The target is a transcriptional regulator of the Spx/MgsR family from Bacillota, and the sequence used here may be a single domain of it. The binding site combines a largely hydrophobic strand with neighboring helices and loops rich in charged side chains.

Target sequence: MLNIYEYPTCSTCRKAKKLLTENNIEATYYNVKEKTPTVDEFKKIIETFDLPLKKLFNTSGLVYKELGLKDKLATLSLDDALKLLHENGMLIKRPLAFDFKNDILLLGYKEEVWEKALL

The binder is a nanobody whose third binding loop, CDR3, pairs with that strand through backbone hydrogen bonds.

Starting sequence: EVQLLESGGGLVQPGGSLRLSCAASGFIVSKSYMSWVRQAPGKGPEWVSGIRAKSGDTYYADSVKGRFTISRDNSKNTLYLQMNSLRAEDTAVYYCARLVYYDDGGVVIKLYRGQGTLVTVSS

The predicted pose of the binder on its target:
């Protein structure tokens, strides 16, 4: 079952939810302002899926810019960077969907890509 | 058609060694991120080790560092896992996995596993 971290008013998150519900794909939805993946969950994502750390960040977002992460992210330890994501849900690239049992990660919505992967 | 066939599993005593093989077809092993994932009875899957496509850089879970070595033989299109100093907690079905990465405005990453090979570490 997919675990989906979203911000419900985000248009790409709404499109992703529509695709999943219309195709009867089971998922658990979390609002990133209320719940975020743990540091250990983020580590498992990076290791399992060989995901570059920067891909997890909403680089166009206000919090990313306010913290100056464009220049600072490369100097942070992995643990410190993941702690920022855990503590600041609006830093997380959305939608972030993963299922470790079914070996899939989806990050940012693109209809064609999500359809090919899930359908 | 992509296929992954694991072999080399079996029963071994603690402290022993095994070498797992994964014969791949339908793609070139050296052009994919390849990994080993294991699943112990009643537990979720655990990533064990990976090897990067071009560079050949290797990575290991903390639980196996210093004991396991991932490698590949490009002439045979085969992935290997050398397992030394085996412990009871290494008992699991071991899966060879191919990572497939799609990035066209949205990122999707999938792992494709073989059928697995059972490793049992017991005295």
């Amino acid at each position: 079952m997919l675990n989906i971290y979203e911000y419900p008013t985000c248009s790409t998150c709404r499109k992703a939810k529509k695709l999943l519900t219309e195709n009867n794909i089971e998922a658990t939805y979390y609002n990133v302002k209320e719940k975020t993946p743990t540091v250990d969950e983020f580590k498992k994502i990076i290791e399992t899926f060989d995901l570059p750390l920067k891909k997890l960040f909403n680089t166009s977002g206000l919090v990313y810019k306010e913290l100056g992460l464009k220049d600072k992210l490369a100097t942070l330890s992995l643990d410190d960077a993941l702690k920022l994501l855990h503590e600041n849900g609006m830093l997380i690239k959305r939608p972030l969907a993963f299922d470790f049992k079914n070996d899939i990660l989806l990050l940012g919505y693109k209809e064609e890509v999500w359809e090919k992967a899930l359908l | 058609e992509v296929q992954l066939l694991e072999s080399g599993g079996g029963l071994v005593q603690p402290g022993g060694s095994l070498r797992l093989s994964c014969a791949a077809s339908g793609f070139i092993v050296s052009k994919s991120y390849m990994s080993w994932v294991r699943q112990a009875p009643g537990k979720g899957p655990e990533w064990v080790s990976g090897i990067r496509a071009k560079s050949g850089d290797t990575y290991y879970a903390d639980s196996v560092k210093g004991r396991f070595t991932i490698s590949r033989d490009n002439s045979k299109n085969t992935l290997y896992l050398q397992m030394n100093s085996l412990r009871a907690e290494d008992t699991a079905v071991y899966y060879c996995a191919r990572l497939v990465y799609y990035d066209d405005g949205g990122v999707v990453i999938k792992l494709y596993r073989g059928q697995g090979t059972l490793v049992t570490v017991s005295s």

Residues are numbered sequentially along each chain, not by an antibody scheme. Each trial makes one replacement in the template, the best design so far, and is compared with it. All structures and binding effects are computed, and none has been tested experimentally.

What happens with Y33K, which puts lysine in place of a CDR1 tyrosine resting against the target's Asp50?

Prediction: The variant is a far poorer predicted binder, with no reliable placement on the target. A positive charge near aspartate looks attractive, but it apparently cannot stand in for the broad aromatic ring.

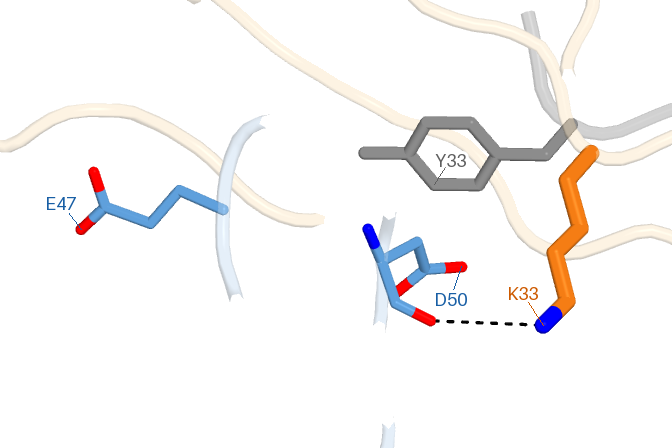
Y33K beside the target's Glu47 and Asp50, with the old side chain in gray, the new one in orange and target residues in blue. These views use one predicted model apiece and draw its polar contacts as dashes; the text follows the consensus of the predictions, so the two can differ.

In CDR3, Leu99 lies against the target's Phe49. How does L99K fare?

Prediction: This is a poorer predicted binder. The lysine hydrogen-bonds to Phe49's backbone and forms a salt bridge with the target's Asp50. Some packing appears elsewhere, but the binder's Tyr33 loses its packing against Asp50, and its Trp47 against the target's Glu47 and Thr48. The gains probably fail to repay these losses and that of leucine's hydrophobic fit.

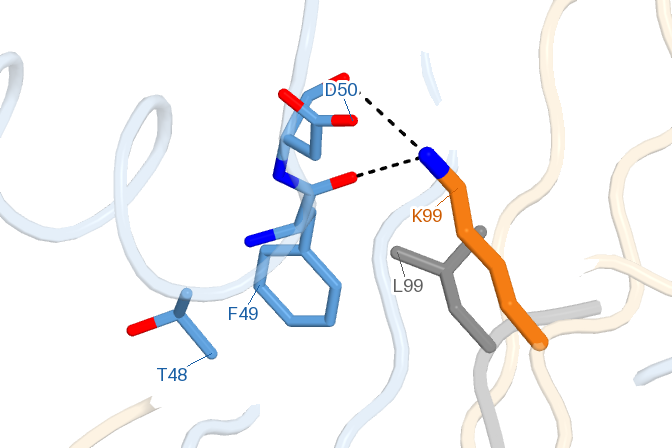
L99K with the target's Thr48, Phe49 and Asp50.

What about L99D, which offers the target's Phe49 a short acidic side chain instead of leucine?

Prediction: Aspartate makes a much poorer predicted binder, and no dependable complex emerges. It likely sacrifices hydrophobic contact while bringing negative charge close to the target's Asp50.

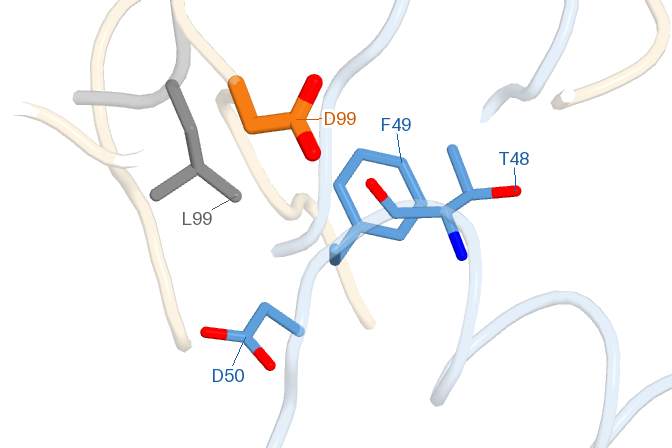
L99D overlaid on the template's pose, near the target's Thr48, Phe49 and Asp50.

The binder's Lys110, in CDR3, touches the target's Ile104 and Ala117 and hydrogen-bonds to the latter's backbone. What does K110I do?

Prediction: It yields a far poorer predicted binder whose position on the target is uncertain. Although the neighbors are hydrophobic, isoleucine may lack what lysine offers them: a long, flexible stem ending in a hydrogen bond donor.

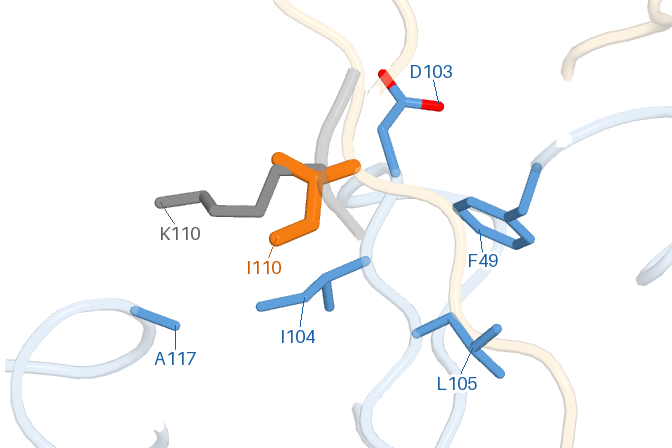
K110I overlaid on the template's pose, with target residues including Ile104 and Ala117.

Val107 in CDR3 pairs backbone to backbone with the target's Leu107. What comes of adding one carbon through V107I?

Prediction: The result is a better predicted binder and becomes the template. The binder's Ile107 keeps the backbone pairing and now also presses against the target's Lys55 and Leu107. The extra carbon seems to reach nonpolar surface that valine leaves uncovered, while the branched shape still suits a strand.

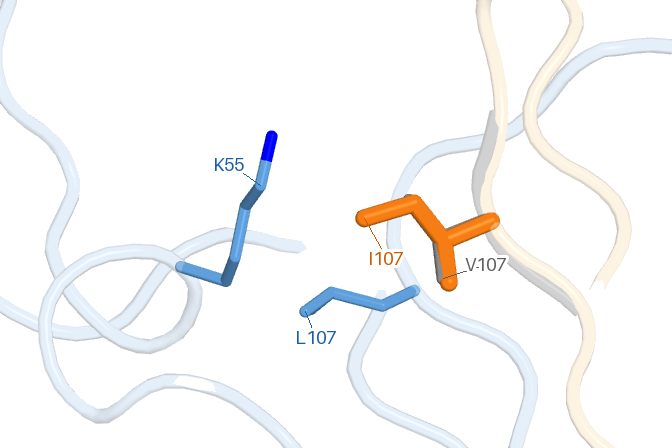
V107I with the target's Lys55 and Leu107.

Farther along CDR3, Leu111 sits against the target's Asp103, and their backbones share a hydrogen bond. How does L111E compare?

Prediction: It is a much poorer predicted binder, without a well-defined bound arrangement. Glutamate could in principle keep the backbone bond, but its charge probably repels Asp103.

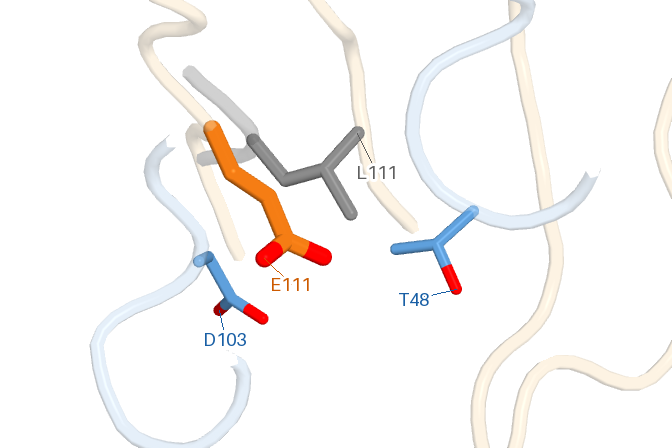
L111E overlaid on the template's pose, beside the target's Thr48 and Asp103.

Arg52 in CDR2 forms a salt bridge with the target's Asp50. What is the effect of a small polar replacement, R52S?

Prediction: Serine gives a poorer predicted binder. It makes no lasting contact with the target, presumably because it has neither the reach nor the charge to engage Asp50.

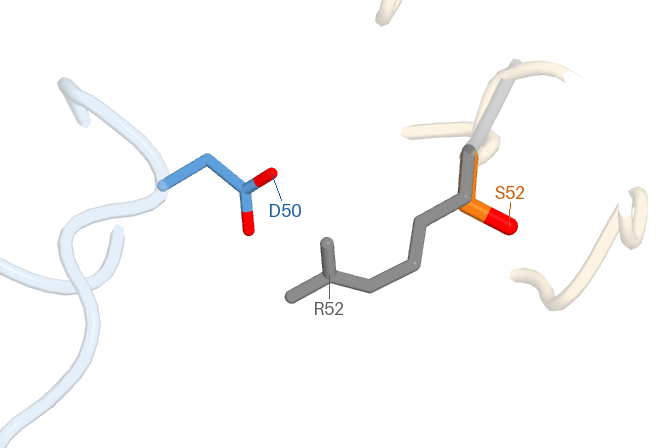
R52S and the target's Asp50.

Gly105 in CDR3 only grazes the target's Lys110. What if G105P makes the loop more rigid here?

Prediction: A far poorer predicted binder results, with no convincing docked structure. Proline restricts the backbone and may forbid a turn that glycine allows.

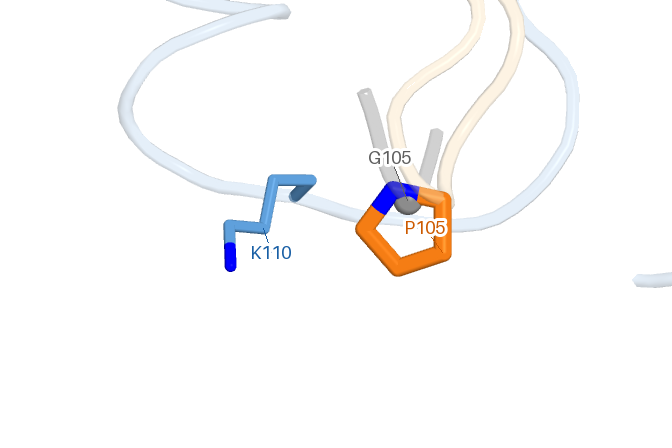
G105P near the target's Lys110.

Back in CDR1, how does Y33I do, trading the ring that meets the target's Asp50 for a branched hydrocarbon?

Prediction: The design is a much poorer predicted binder. Isoleucine hardly reaches Asp50, which suggests that tyrosine's length and flat shape matter more than hydrophobicity alone.

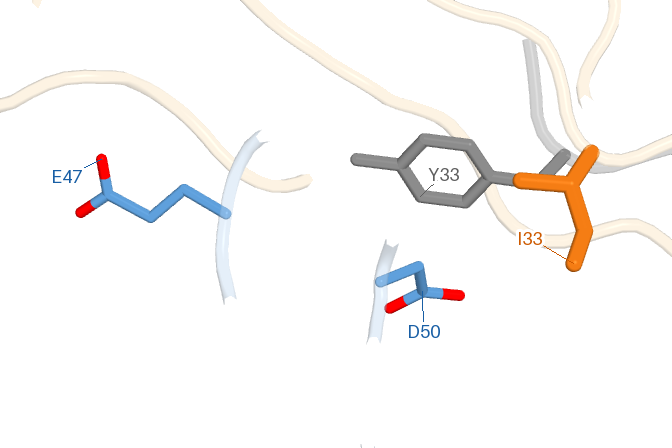
Y33I with the target's Glu47 and Asp50.

With V107I in the template, the binder's Lys110 still touches the target's Ile104 and bonds to the backbone of its Ala117. How does K110I behave in this setting?

Prediction: Again it is a far poorer predicted binder that cannot be placed with confidence. The repeat supports a role for lysine's reach or polar tip, whether the binder has valine or isoleucine at position 107.

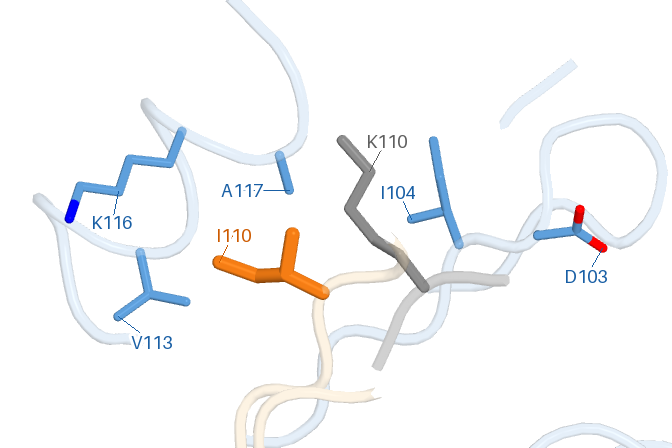
K110I among the target's Asp103, Ile104, Val113, Lys116 and Ala117.

L99M swaps the binder's leucine against the target's Phe49 for another hydrophobic residue of similar size. What follows?

Prediction: Methionine makes a much poorer predicted binder, with no settled binding mode. The contacts do not explain so large an effect, though leucine's branched shape may be important.

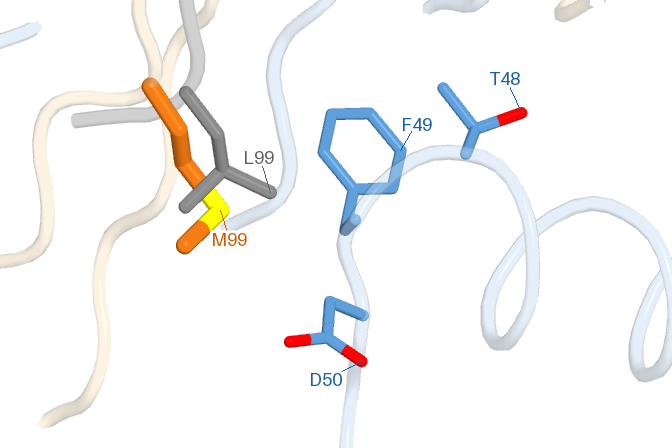
L99M beside the target's Thr48, Phe49 and Asp50.

What happens when G105E puts an acid where the binder's glycine brushes the target's Lys110?

Prediction: Despite the opposite charges, this is a far poorer predicted binder, and its contacts cannot be assigned reliably. Since proline and glutamate both fare badly, the loop probably depends on glycine's small size or backbone freedom.

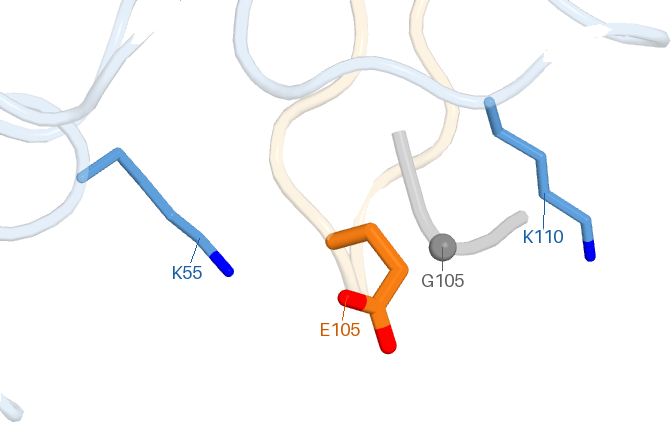
G105E overlaid on the template's pose, with the target's Lys55 and Lys110.

How does the binder respond to Y33E, which replaces the tyrosine lying against the target's Asp50 with glutamate?

Prediction: It becomes a much poorer predicted binder, lacking a trustworthy fit to the target. Repulsion from the target's Glu47 and Asp50 may contribute, but loss of the ring is what the lysine, isoleucine and glutamate variants share.

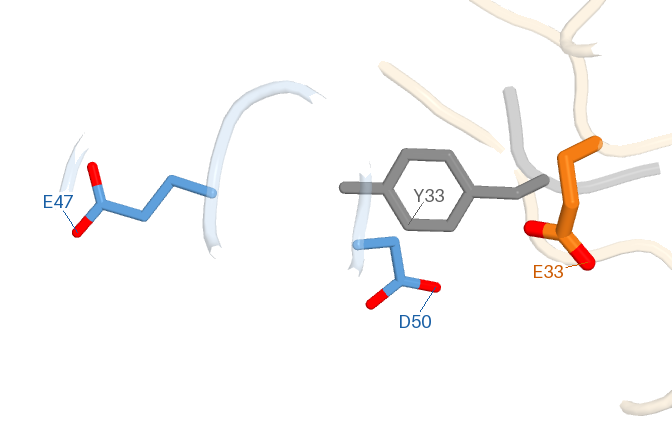
Y33E near the target's Glu47 and Asp50.

Gly106 in CDR3 lightly touches the target's Leu107, Gly108, Lys110 and Val113. What does G106R bring?

Prediction: Arginine produces a far poorer predicted binder with no clear bound position. Its bulk may crowd the loop's approach to the strand, and its charge may be unwelcome beside the target's Lys110.

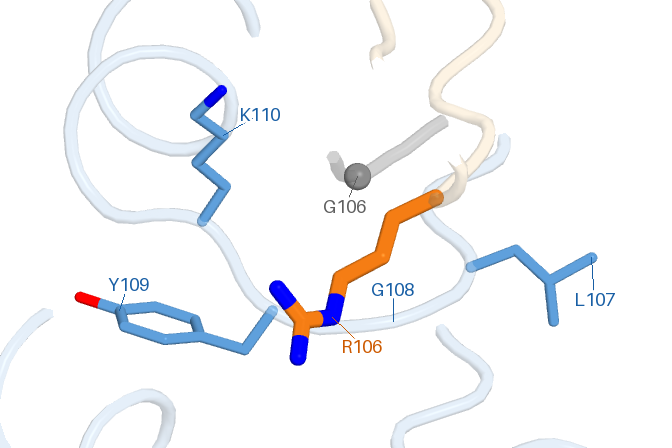
G106R with the target's Leu107, Gly108, Tyr109 and Lys110.

The binder's Ile107 contacts the target's Lys55 and Leu107 and pairs with the latter's backbone. How does an aromatic replacement, I107Y, perform?

Prediction: The variant is a much poorer predicted binder, and the modeled complex is unreliable. This position seems to have room for a little more than valine, but not for a large, rigid ring.

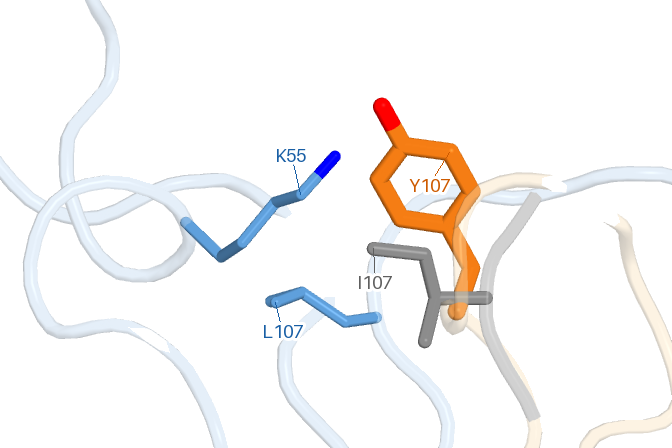
I107Y beside the target's Lys55 and Leu107.

Ile109 in CDR3 nestles against the target's Phe49 and Leu105, sharing a backbone hydrogen bond with Leu105. What does shortening it with I109A do?

Prediction: This is a far better predicted binder, and it becomes the template. Alanine keeps both packing partners and the backbone bond. The binder's Tyr101 and Ile107 now reach the target's Leu51, and its Tyr33 hydrogen-bonds to the backbone of the target's Glu47. Meanwhile, the binder's Trp47 and Lys110 lose their packing against the target's Thr48 and Ile104, respectively. A smaller side chain plausibly lets the surrounding surfaces settle into a closer fit.

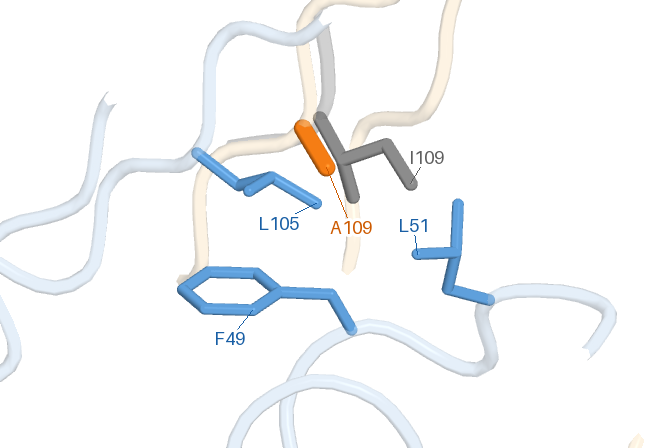
I109A with the target's Phe49, Leu51 and Leu105.

In this template, the binder's Gly106 still skims the target's Leu107, Gly108, Lys110 and Val113. What is the outcome of G106E?

Prediction: Glutamate gives a poorer predicted binder. It lies against the target's Gly108, Tyr109 and Lys110, but the binder's Asp104 loses its backbone hydrogen bond to that lysine, and the binder's Val108 loses contact with the target's Ala117. As with arginine, adding a side chain here appears to disturb the loop's fit.

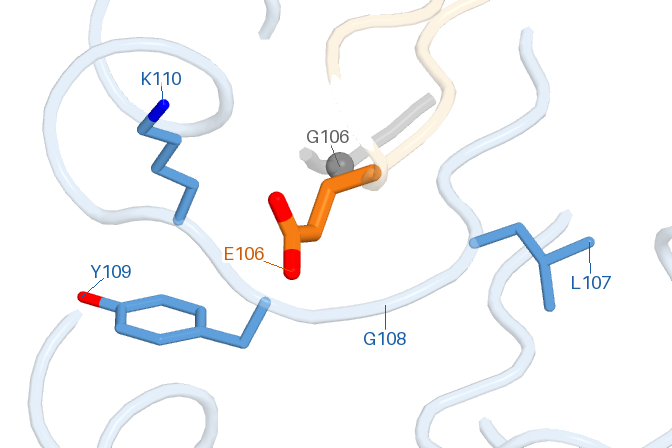
G106E near the target's Leu107, Gly108, Tyr109 and Lys110.

Tyr101 in CDR3 leans on the target's Leu51. What changes with the smaller side chain of Y101T?

Prediction: It is a comparable predicted binder, and the template stays as it is. Threonine makes no steady target contact. Also lost are the contacts of the binder's Tyr102 with the target's Val113 and of its Lys110 with the target's Asn102 backbone, along with its Ala109 packing against the target's Leu105. The contacts do not explain why this costs so little.

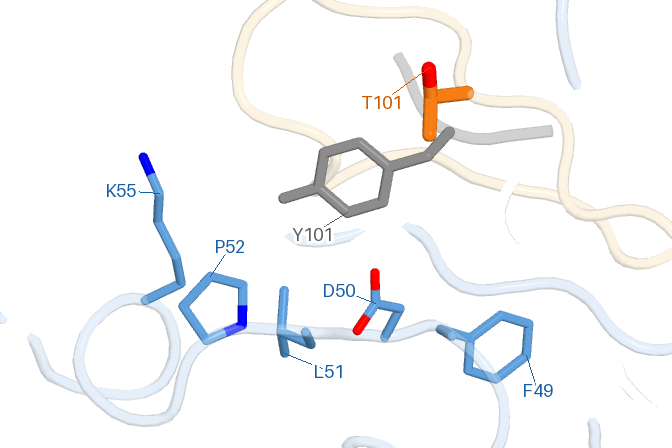
Y101T with the target's Phe49, Asp50, Leu51, Pro52 and Lys55.

The best design of the series carries V107I and I109A, and it is a far better predicted binder than the start.

Final sequence: EVQLLESGGGLVQPGGSLRLSCAASGFIVSKSYMSWVRQAPGKGPEWVSGIRAKSGDTYYADSVKGRFTISRDNSKNTLYLQMNSLRAEDTAVYYCARLVYYDDGGIVAKLYRGQGTLVTVSS

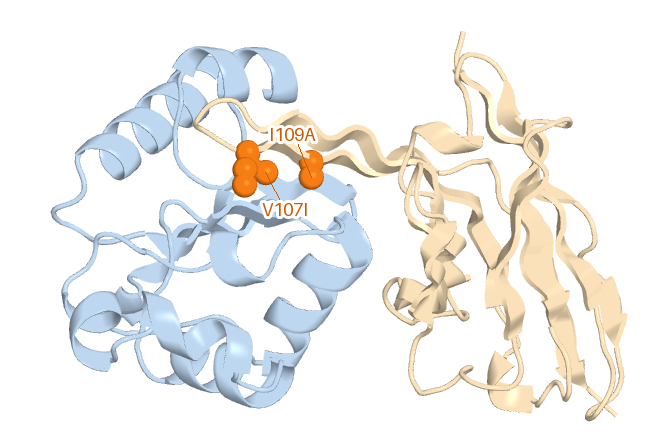
The final complex, with the target in pale blue, the binder in pale orange and the side chains from V107I and I109A as orange spheres.

For this target, the predictions favor a CDR3 that pairs with the exposed strand, with binder positions 107, 109 and 111 bonding to the backbones of the target's Leu107, Leu105 and Asp103. Each prefers its own side chain: isoleucine over valine or tyrosine at 107, a small alanine over isoleucine at 109, and leucine over an acid at 111. Between them, the binder's Val108 covers hydrophobic target surface, and its position 110 favors lysine over isoleucine.

Around the target's Phe49 and Asp50, the preferred binder residues are an aromatic Tyr33, a positive Arg52 and a branched, hydrophobic Leu99, for which even methionine is no substitute. The binder's Asp103, Asp104 and Arg113 add modeled salt bridges to the target's Lys55, Lys110 and Asp103, though no trial tests them. Binder position 101 tolerates threonine.

The predictions argue against replacing the binder's Gly105 or Gly106, placing acids near the target's Asp50 or Asp103, and overfilling the paired strand, where fit appears to count for more than bulk.